# Side-chain substitutions in a nanobody against a bacterial hydrolase

The starting design is a nanobody (VHH) of 120 residues, modelled against helices and neighbouring loops of a hydrolase from the Terrabacteria group.

Target sequence: MNCSAVVLDLDGTLLNSEKTVSARSFEAVRDCYMRGMKIIFATARPPRAVKALLPEEFIEWGSFIYYNGAYTQCRHTGIDHHDPIEASLTAEVLRYCLDCEPDLDISLEIMDVWLSHKIYPEETLLKVIDRPQVMPVEELMKREATKILYSGKVNPKPLIEKFGTRLNILVTDNGSLVQISSTAASKENALTRLCERLDIPLEHVAAFGDDYNDIGLFQICGWPVAMGNAVHELKSMSKEITDSNDQDGVALVLERLLLEG

Starting design: EVQVVESGGGLVQPGGSLRLSCAASGFSLSTKADIVGWYRQAPGNQHERVAIINSEGVTLYPDSVKGRFTISRDNAKNTGYLQMNSLKSEDTAVYYCAANPSEYVTRQYWGQGTQVTVSS

A model of the two together, with the target as the first chain:
């Protein structure tokens, strides 16, 4: 495989079950970077979470696809690209949801800022190690959101029927979390844009992932590698299956690539 | 059954040498294990790579051991080796051999480990 870049999912891929990068994985990524390979991180997480979880070296070396592609940042190319939900559509979603359930726990992410209309107990904020900027619902309705989030046991079917053709709506945490983003946001769209600016053919990219949100990456990259813990659908479309995230599966493949070149 | 077994560990003084062996059984290193590697784990630390070698003899070492350690393989004997020279106290660890299969195999074959202790 002629490999010029790697794109790494974080949770379930580069991060082990303890949410750390192992020493072996760190060295493998470093050696790839030192060889001139581009290191791209693609995650559902916001920038602040990535900064807290990754070594500082990776923050300096890498190009970043945040929020499953809604925000792309690369210091090396100058890319700072945001695919927000338009303010009018954000307002429409908030209005609809709060008309149905006025006490709904609904909030926004806007380019690394958590915004909410709720005042959370201090115990809750300490537990999540995060703090929202609190403002009235009317101020939230004026915003272009990177992501809209709501939680609670709420039937998402009416929301999906009303907005599903205009927004990406993802239901997670056994139905207790609904995440809403722009239809323009995807890991594969962000990667395509980034690789054009880096002058890297997608055929020369190795992609590592474990879950359904990596399917688009696997469809476009030249060497899709499924983690041992990956969902079956991802494994079935991969060119290679490596070991699990707890057994340094990323490092195993990177070490092999380093010896080939 | 498929396995790798390490040998050659022990107690040695600083500046001394040891040679570790990694004997494979139940599979061939020349056909199923494209990469032979040595890894180590000191108490309280994670595994770290010490040396890897592919079937063409290409090697990779971290700076901490480069110039002191030499990995080799003897495919006819189905065995990998780690020659460790100029040993330091910080080299004290359990050393593990791993056979890392070719690009489409999902498993590593790990040994049980052999203790290396560098102490005066």
């Amino acid at each position: 495989m002629n490999c010029s870049a790697v794109v790494l999912d974080l949770d379930g891929t580069l991060l082990n079950s303890e949410k750390t990068v192992s020493a072996r994985s760190f060295e493998a990524v470093r050696d790839c970077y030192m060889r001139g390979m581009k290191i791209i991180f693609a995650t559902a997480r916001p920038p602040r979470a990535v900064k807290a979880l990754l070594p500082e070296e990776f923050i300096e070396w890498g190009s970043f696809i945040y929020y499953n592609g809604a925000y792309t940042q690369c210091r090396h190319t100058g890319i700072d690209h945001h695919d927000p939900i338009e303010a009018s559509l954000t307002a429409e979603v908030l209005r609809y949801c709060l008309d149905c359930e006025p006490d709904l726990d609904i909030s926004l992410e806007i380019m690394d800022v958590w915004l909410s209309h709720k005042i959370y107990p201090e115990e809750t904020l300490l537990k999540v190690i995060d703090r929202p900027q609190v403002m009235p619902v009317e101020e939230l309705m004026k915003r272009e959101a990177t992501k809209i989030l709501y939680s609670g046991k709420v039937n998402p079917k009416p929301l999906i029927e009303k907005f599903g053709t205009r927004l990406n709506i993802l239901v997670t945490d056994n139905g207790s979390l609904v995440q809403i983003s722009s239809t323009a946001a995807s890991k594969e769209n962000a990667l395509t844009r980034l690789c054009e600016r880096l002058d890297i053919p997608l055929e020369h990219v190795a992609a590592f992932g474990d879950d359904y949100n990596d399917i688009g990456l696997f469809q476009i990259c030249g060497w899709p590698v499924a983690m041992g813990n990956a969902v079956h659908e991802l494994k079935s479309m991969s060119k290679e299956i490596t070991d699990s995230n707890d057994q340094d599966g990323v490092a195993l493949v990177l070490e092999r690539l380093l010896l080939e070149g | 059954e498929v396995q790798v077994v390490e040998s050659g560990g022990g107690l040695v003084q600083p500046g001394g040498s040891l040679r570790l062996s990694c004997a494979a059984s139940g599979f061939s290193l020349s056909t199923k294990a494209d990469i032979v590697g040595w890894y180590r784990q000191a108490p309280g630390n994670q595994h770290e790579r010490v040396a890897i070698i592919n079937s063409e003899g290409v090697t990779l070492y971290p700076d901490s051991v480069k110039g002191r350690f030499t990995i080799s393989r003897d495919n006819a004997k189905n065995t990998g080796y780690l020659q460790m020279n100029s040993l330091k106290s910080e080299d004290t660890a359990v050393y593990y051999c791993a056979a890392n299969p070719s690009e489409y195999v999902t498993r590593q074959y790990w040994g049980q480990g052999t203790q290396v202790t560098v102490s005066s």

All structures and binding outcomes here are computed predictions, not measurements. Residues are numbered sequentially along each chain, without an antibody numbering scheme.

The binder uses its framework as well as its complementarity-determining regions (CDRs). Ile35 of CDR1 and Ile52, Asn54 and Val58 of CDR2 gather around target Leu259, while binder Leu60 rests on target Leu258. In CDR3, Asn100 and Gln108 meet target Leu252, and Thr106 meets target Ile241. From the framework, Tyr39 hydrogen-bonds to target Arg24 and Glu255, Gln46 bonds to the backbone of target Ala23, and Arg49 forms salt bridges with target Glu27 and Asp31.

Each mutant is made from, and compared with, the best design so far, called the working design.

## V58I

Introduced into the working design, V58I produces a large loss in predicted binding. Binder Val58 lies against target Leu259, and isoleucine lengthens it by only one carbon. The mutant cannot be placed reliably on the target, so no contacts explain why so small a change costs so much.

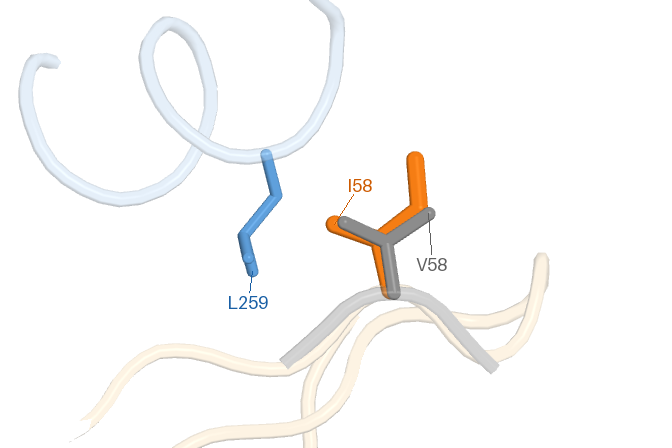
V58I is overlaid on the earlier pose beside target Leu259, with the old side chain gray, the new one orange and the target blue. In every panel, a dashed line is a polar contact in that particular model; only those that persist from model to model count as bonds in the text.

## Q108Y

For Q108Y, the computed verdict is a large loss. Binder Gln108 hydrogen-bonds to target Arg24 while touching Leu252. The mutant's position is uncertain, but a rigid ring probably cannot do both jobs from the space of a slender amide.

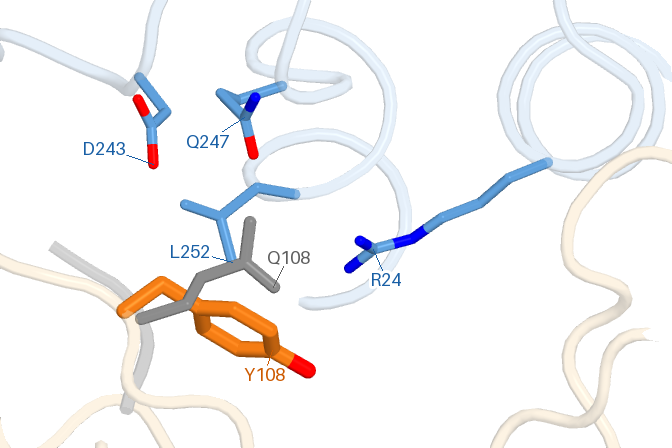
Q108Y is overlaid on the earlier pose with target Arg24, Asp243, Gln247 and Leu252.

## L60Y

With L60Y, the binder's predicted hold on the target loosens sharply. Binder Leu60 makes a nonpolar contact with Leu258 on a target helix. Tyrosine yields no dependable model of the complex, and may be too long or too polar for this spot.

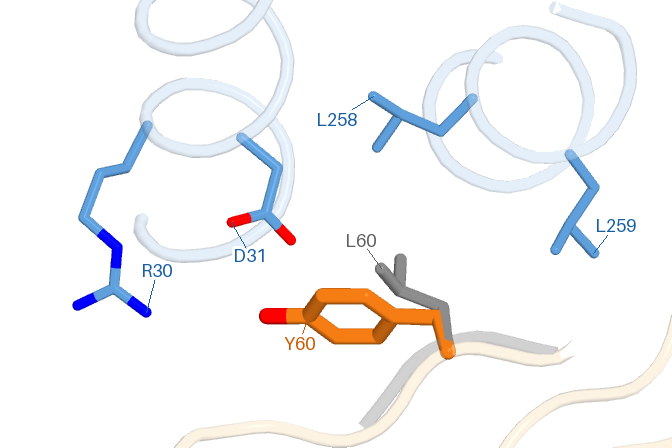
L60Y is overlaid on the earlier pose with target Arg30, Asp31, Leu258 and Leu259.

## T106Y

Predicted affinity after T106Y stands below that of the working design. Binder Thr106 leans on Ile241 in a target loop. A ring offers more surface to bury, yet the mutant has no well-defined placement, which suggests that compact threonine fits better.

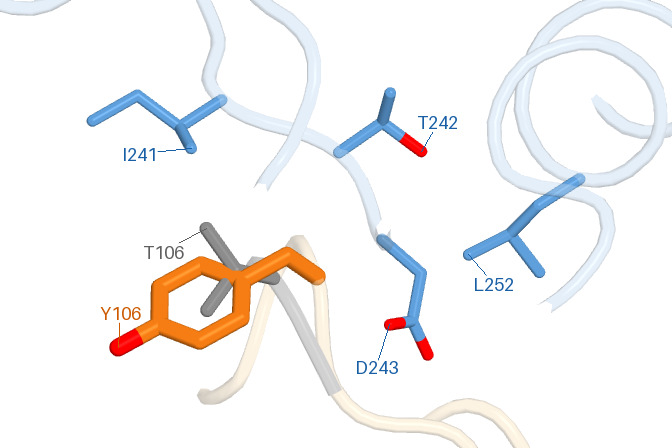
T106Y is shown with target Ile241, Thr242, Asp243 and Leu252.

## N54W

Placed in the working design, N54W causes a steep drop in modelled binding. Binder Asn54 touches target Leu259 and hydrogen-bonds to its backbone. Tryptophan's contacts cannot be assigned, but its bulky indole would be unlikely to preserve that close polar contact.

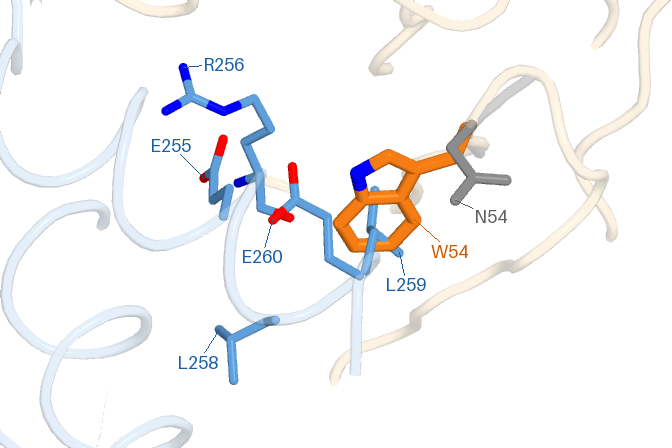
N54W is overlaid on the earlier pose near target Glu255, Arg256, Leu258, Leu259 and Glu260.

## T106F

The prediction for T106F is a loss of binding. The contact of binder Thr106 with target Ile241 again gives way to an uncertain arrangement. Because phenylalanine lacks tyrosine's hydroxyl and also loses, the likelier cause is the ring itself or the removal of threonine.

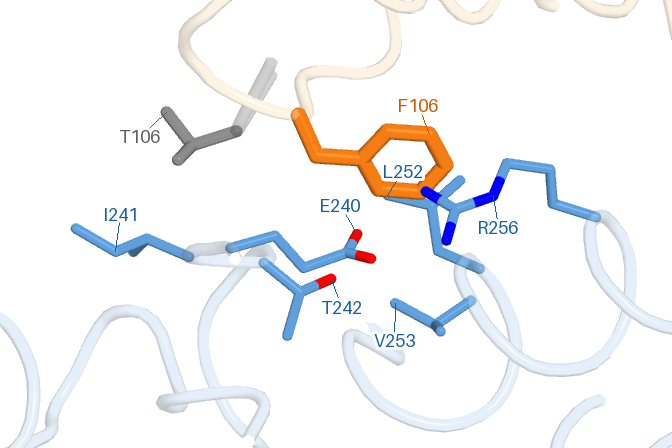
T106F is shown among target residues including Glu240, Ile241, Leu252 and Arg256.

## L60N

With L60N, the modelled grip becomes much weaker. Asparagine is near leucine in size but polar, a poor partner for target Leu258. Its contacts are unresolved, though together with L60Y the result suggests that binder position 60 needs both leucine's shape and its nonpolar character.

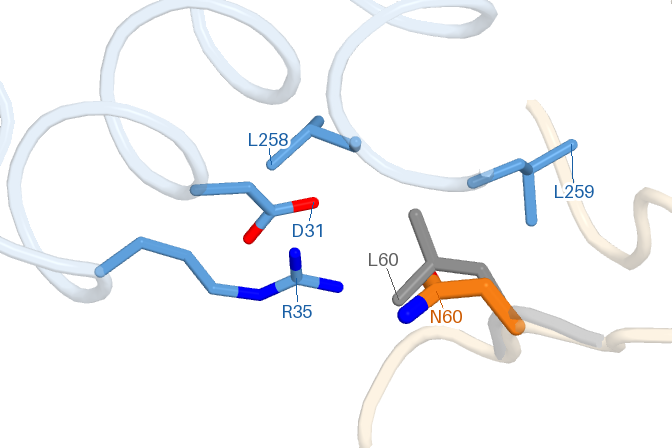
L60N is overlaid on the earlier pose with target Asp31, Arg35, Leu258 and Leu259.

## I35W

Expected affinity after I35W falls far below that of the working design. Binder Ile35 fits against target Arg256 and Leu259, about a helical turn apart. No trustworthy arrangement emerges for tryptophan, which plausibly crowds the helix.

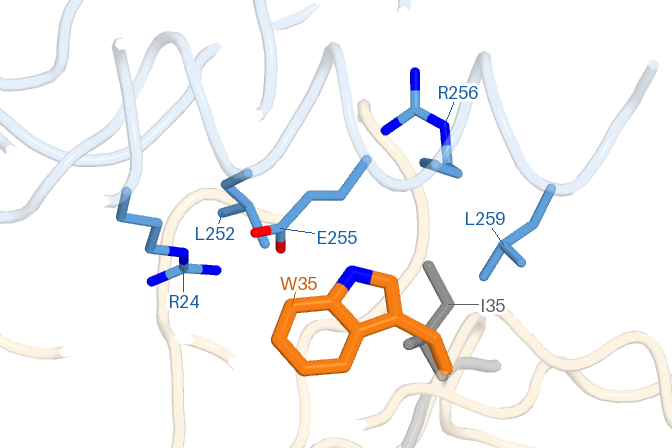
I35W is overlaid on the earlier pose near target Arg24, Leu252, Glu255, Arg256 and Leu259.

## S102D

Introduced into CDR3, S102D produces a large predicted loss in binding. Binder Ser102 has no lasting contact with the target, and the mutant's placement is uncertain, so contacts do not explain the result. The added charge might alter the loop's conformation.

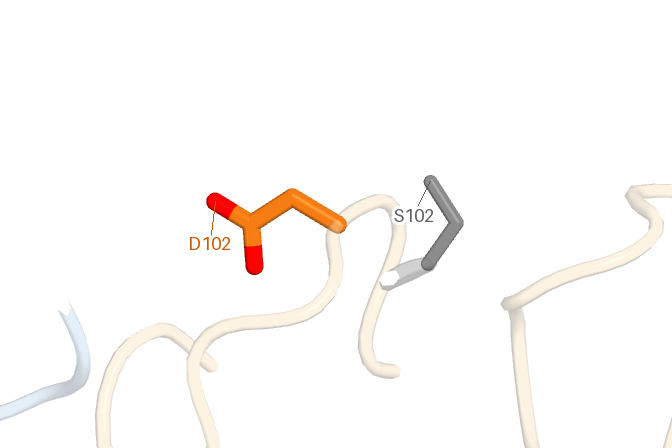
S102D is overlaid on the earlier pose, with no target residue close enough to draw.

## N100E

For N100E, the computed verdict is a heavy loss. Binder Asn100 sits against target Leu252. The mutant gives no reliable complex, but pressing a carboxylate against leucine would presumably strip away its water without supplying a polar partner.

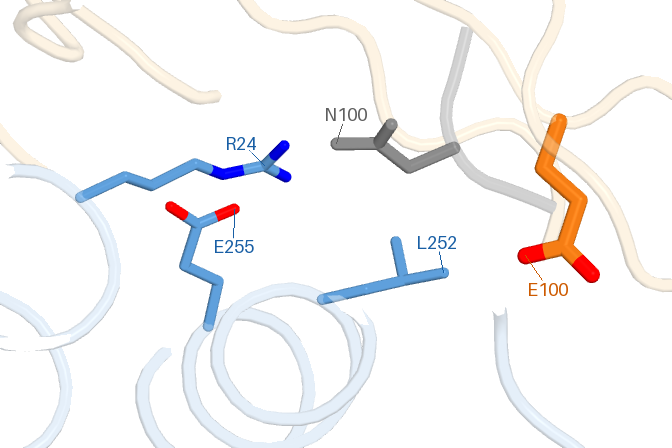
N100E is overlaid on the earlier pose with target Arg24, Leu252 and Glu255.

## Q108M

With Q108M, the predicted hold loosens greatly. Methionine could in principle cover target Leu252 as binder Gln108 does, but it lacks the amide that bonds to target Arg24. That missing bond is a plausible cause, although the new contacts are unknown.

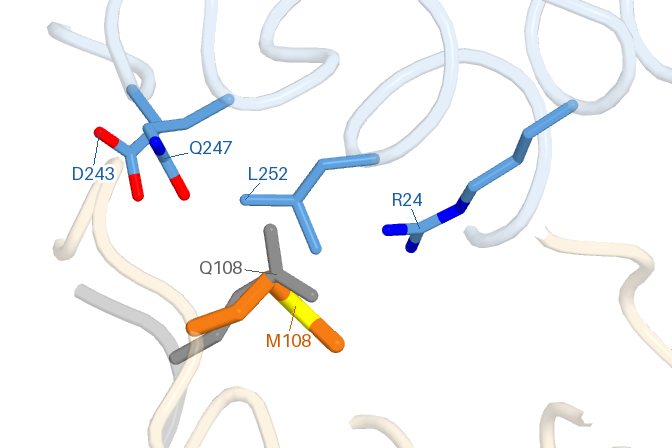
Q108M is overlaid on the earlier pose with target Arg24, Asp243, Gln247 and Leu252.

## V58K

Predicted affinity after V58K stands above that of the working design. Where binder Val58 rested on target Leu259, lysine only grazes Leu259 and Glu260. Closer packing therefore seems an unlikely explanation. The positive charge may suit the nearby glutamate, an attraction that neither valine nor isoleucine offers. V58K is carried forward.

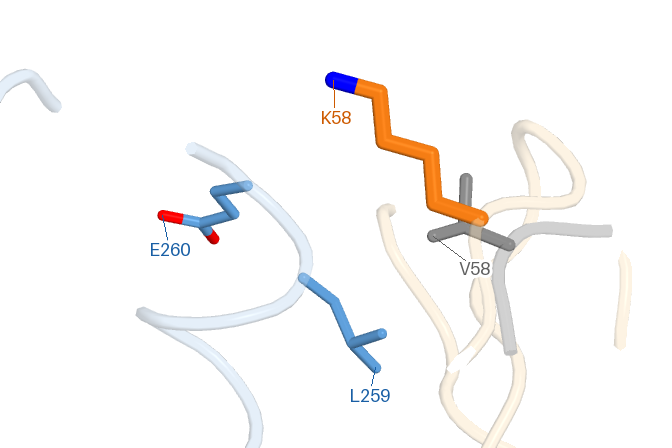
V58K is shown with target Leu259 and Glu260.

## Q108M with Lys58

Added to the new working design, Q108M again produces a large loss in computed binding. Binder Gln108 still bonds to target Arg24 and touches Leu252 in this background, and methionine again leaves the complex poorly defined. The change in CDR2 does not appear to relax this demand on CDR3.

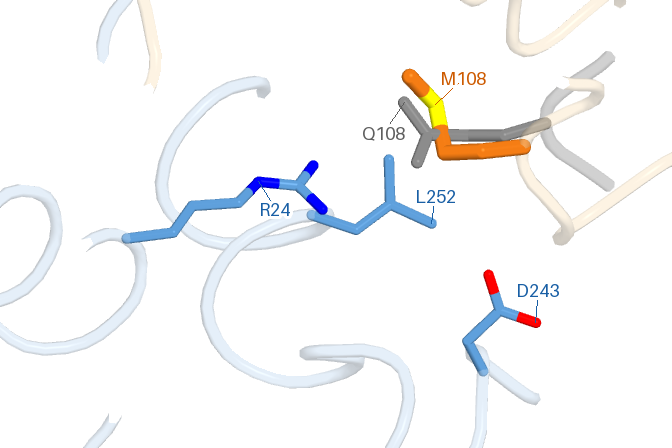
Q108M is shown with target Arg24, Asp243 and Leu252.

## Q108Y with Lys58

The predicted verdict on Q108Y is likewise a large loss, with no settled position on the target. An aromatic and a flexible nonpolar replacement have now both lost in both backgrounds. This points to glutamine's hydrogen bond with target Arg24 as a feature worth keeping.

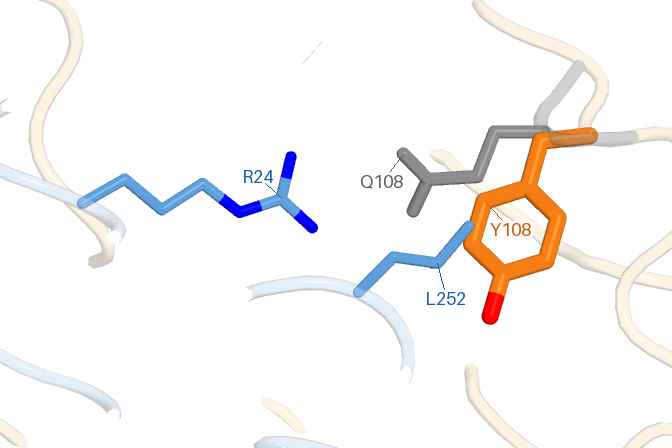
Q108Y is overlaid on the earlier pose with target Arg24 and Leu252.

## I52A

With I52A, the modelled hold slackens severely. Binder Ile52 lies across target Glu255 and Leu259. The mutant's contacts cannot be read, but trimming the side chain to a methyl group probably leaves a gap in the cluster around Leu259.

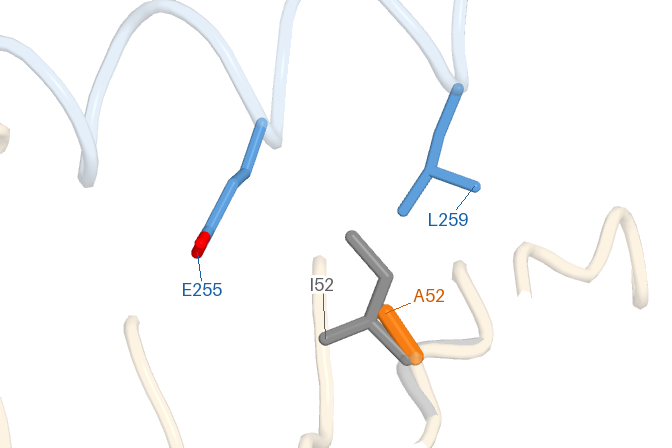
I52A is overlaid on the earlier pose with target Glu255 and Leu259.

## Y104R

Computed affinity after Y104R rises above that of the working design. Binder Tyr104, in CDR3, makes no persistent target contact. Arginine hydrogen-bonds to the backbone of target Lys235 and Ser238, and its own backbone bonds to that of target Ile241. Elsewhere, binder Asp63 gains a salt bridge with target Arg30.

Around Lys235 and Ser238, a target helix gives way to a loop. Such places often expose carbonyl oxygens, which would suit arginine's long reach and hydrogen-bond donors. Y104R joins V58K in the working design.

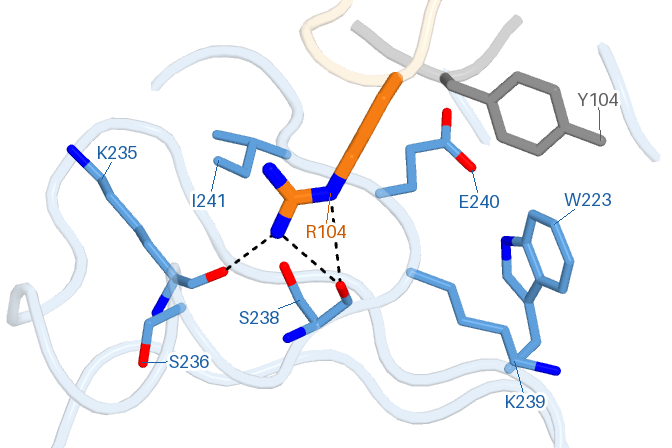
Y104R is shown among target residues including Lys235, Ser238, Lys239 and Ile241.

## N100V

Introduced into the working design, N100V produces a gain in predicted binding. By this stage binder Asn100 only brushes target Leu252, whereas valine sits against it. Binder Gln108 also gains a hydrogen bond to the backbone of target Gln247. Given the loss with glutamate, a small nonpolar side chain seems the better match for this leucine. N100V is kept.

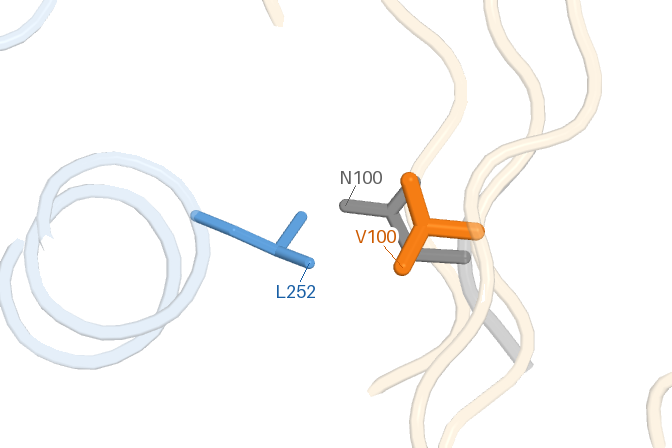
N100V is shown with target Leu252.

## The design with V58K, Y104R and N100V

The best design of the series carries V58K, Y104R and N100V. Its predicted binding is far better than that of the start, and its interface is modelled with confidence.

Final sequence: EVQVVESGGGLVQPGGSLRLSCAASGFSLSTKADIVGWYRQAPGNQHERVAIINSEGKTLYPDSVKGRFTISRDNAKNTGYLQMNSLKSEDTAVYYCAAVPSERVTRQYWGQGTQVTVSS

In this model, binder Lys58 rests against target Leu259. Binder Val105 covers target Ile241, while Arg104 and Thr106 pair backbone to backbone with that residue. Binder Gln108 also bonds to target Asp243. The salt bridge from binder Asp63 and the hydrogen bond from Asn54 are no longer seen.

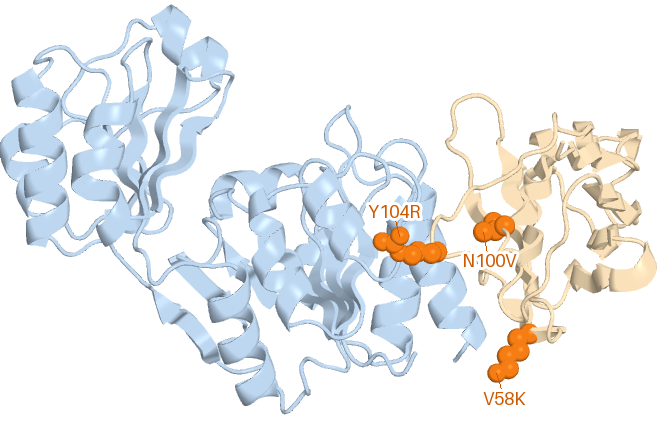
The whole final complex is shown with the target pale blue, the binder pale orange and the side chains changed by V58K, Y104R and N100V as orange spheres.

## What this target wants from a binder

The predictions favor aliphatic side chains on the target's helical leucines: binder Ile35 and Ile52 on Leu259, Leu60 on Leu258, and Val100 on Leu252. Around these they favor glutamine at binder position 108 to reach target Arg24, arginine at 104 to reach the backbone of target Lys235 and Ser238, and lysine at 58 near target Glu260. Binder Asn54 and Thr106 are preferred to the larger residues tried. Framework Tyr39, Gln46 and Arg49 supply polar contacts in both the starting and final models, though no mutation tests them.

The predictions disfavor aromatic replacements at binder positions 35, 54, 60, 106 and 108, and acidic ones at 100 and 102. They also count against alanine at 52, isoleucine at 58, asparagine at 60 and methionine at 108. At this site, matching each side chain's size and polarity to its partner is expected to help more than adding bulk.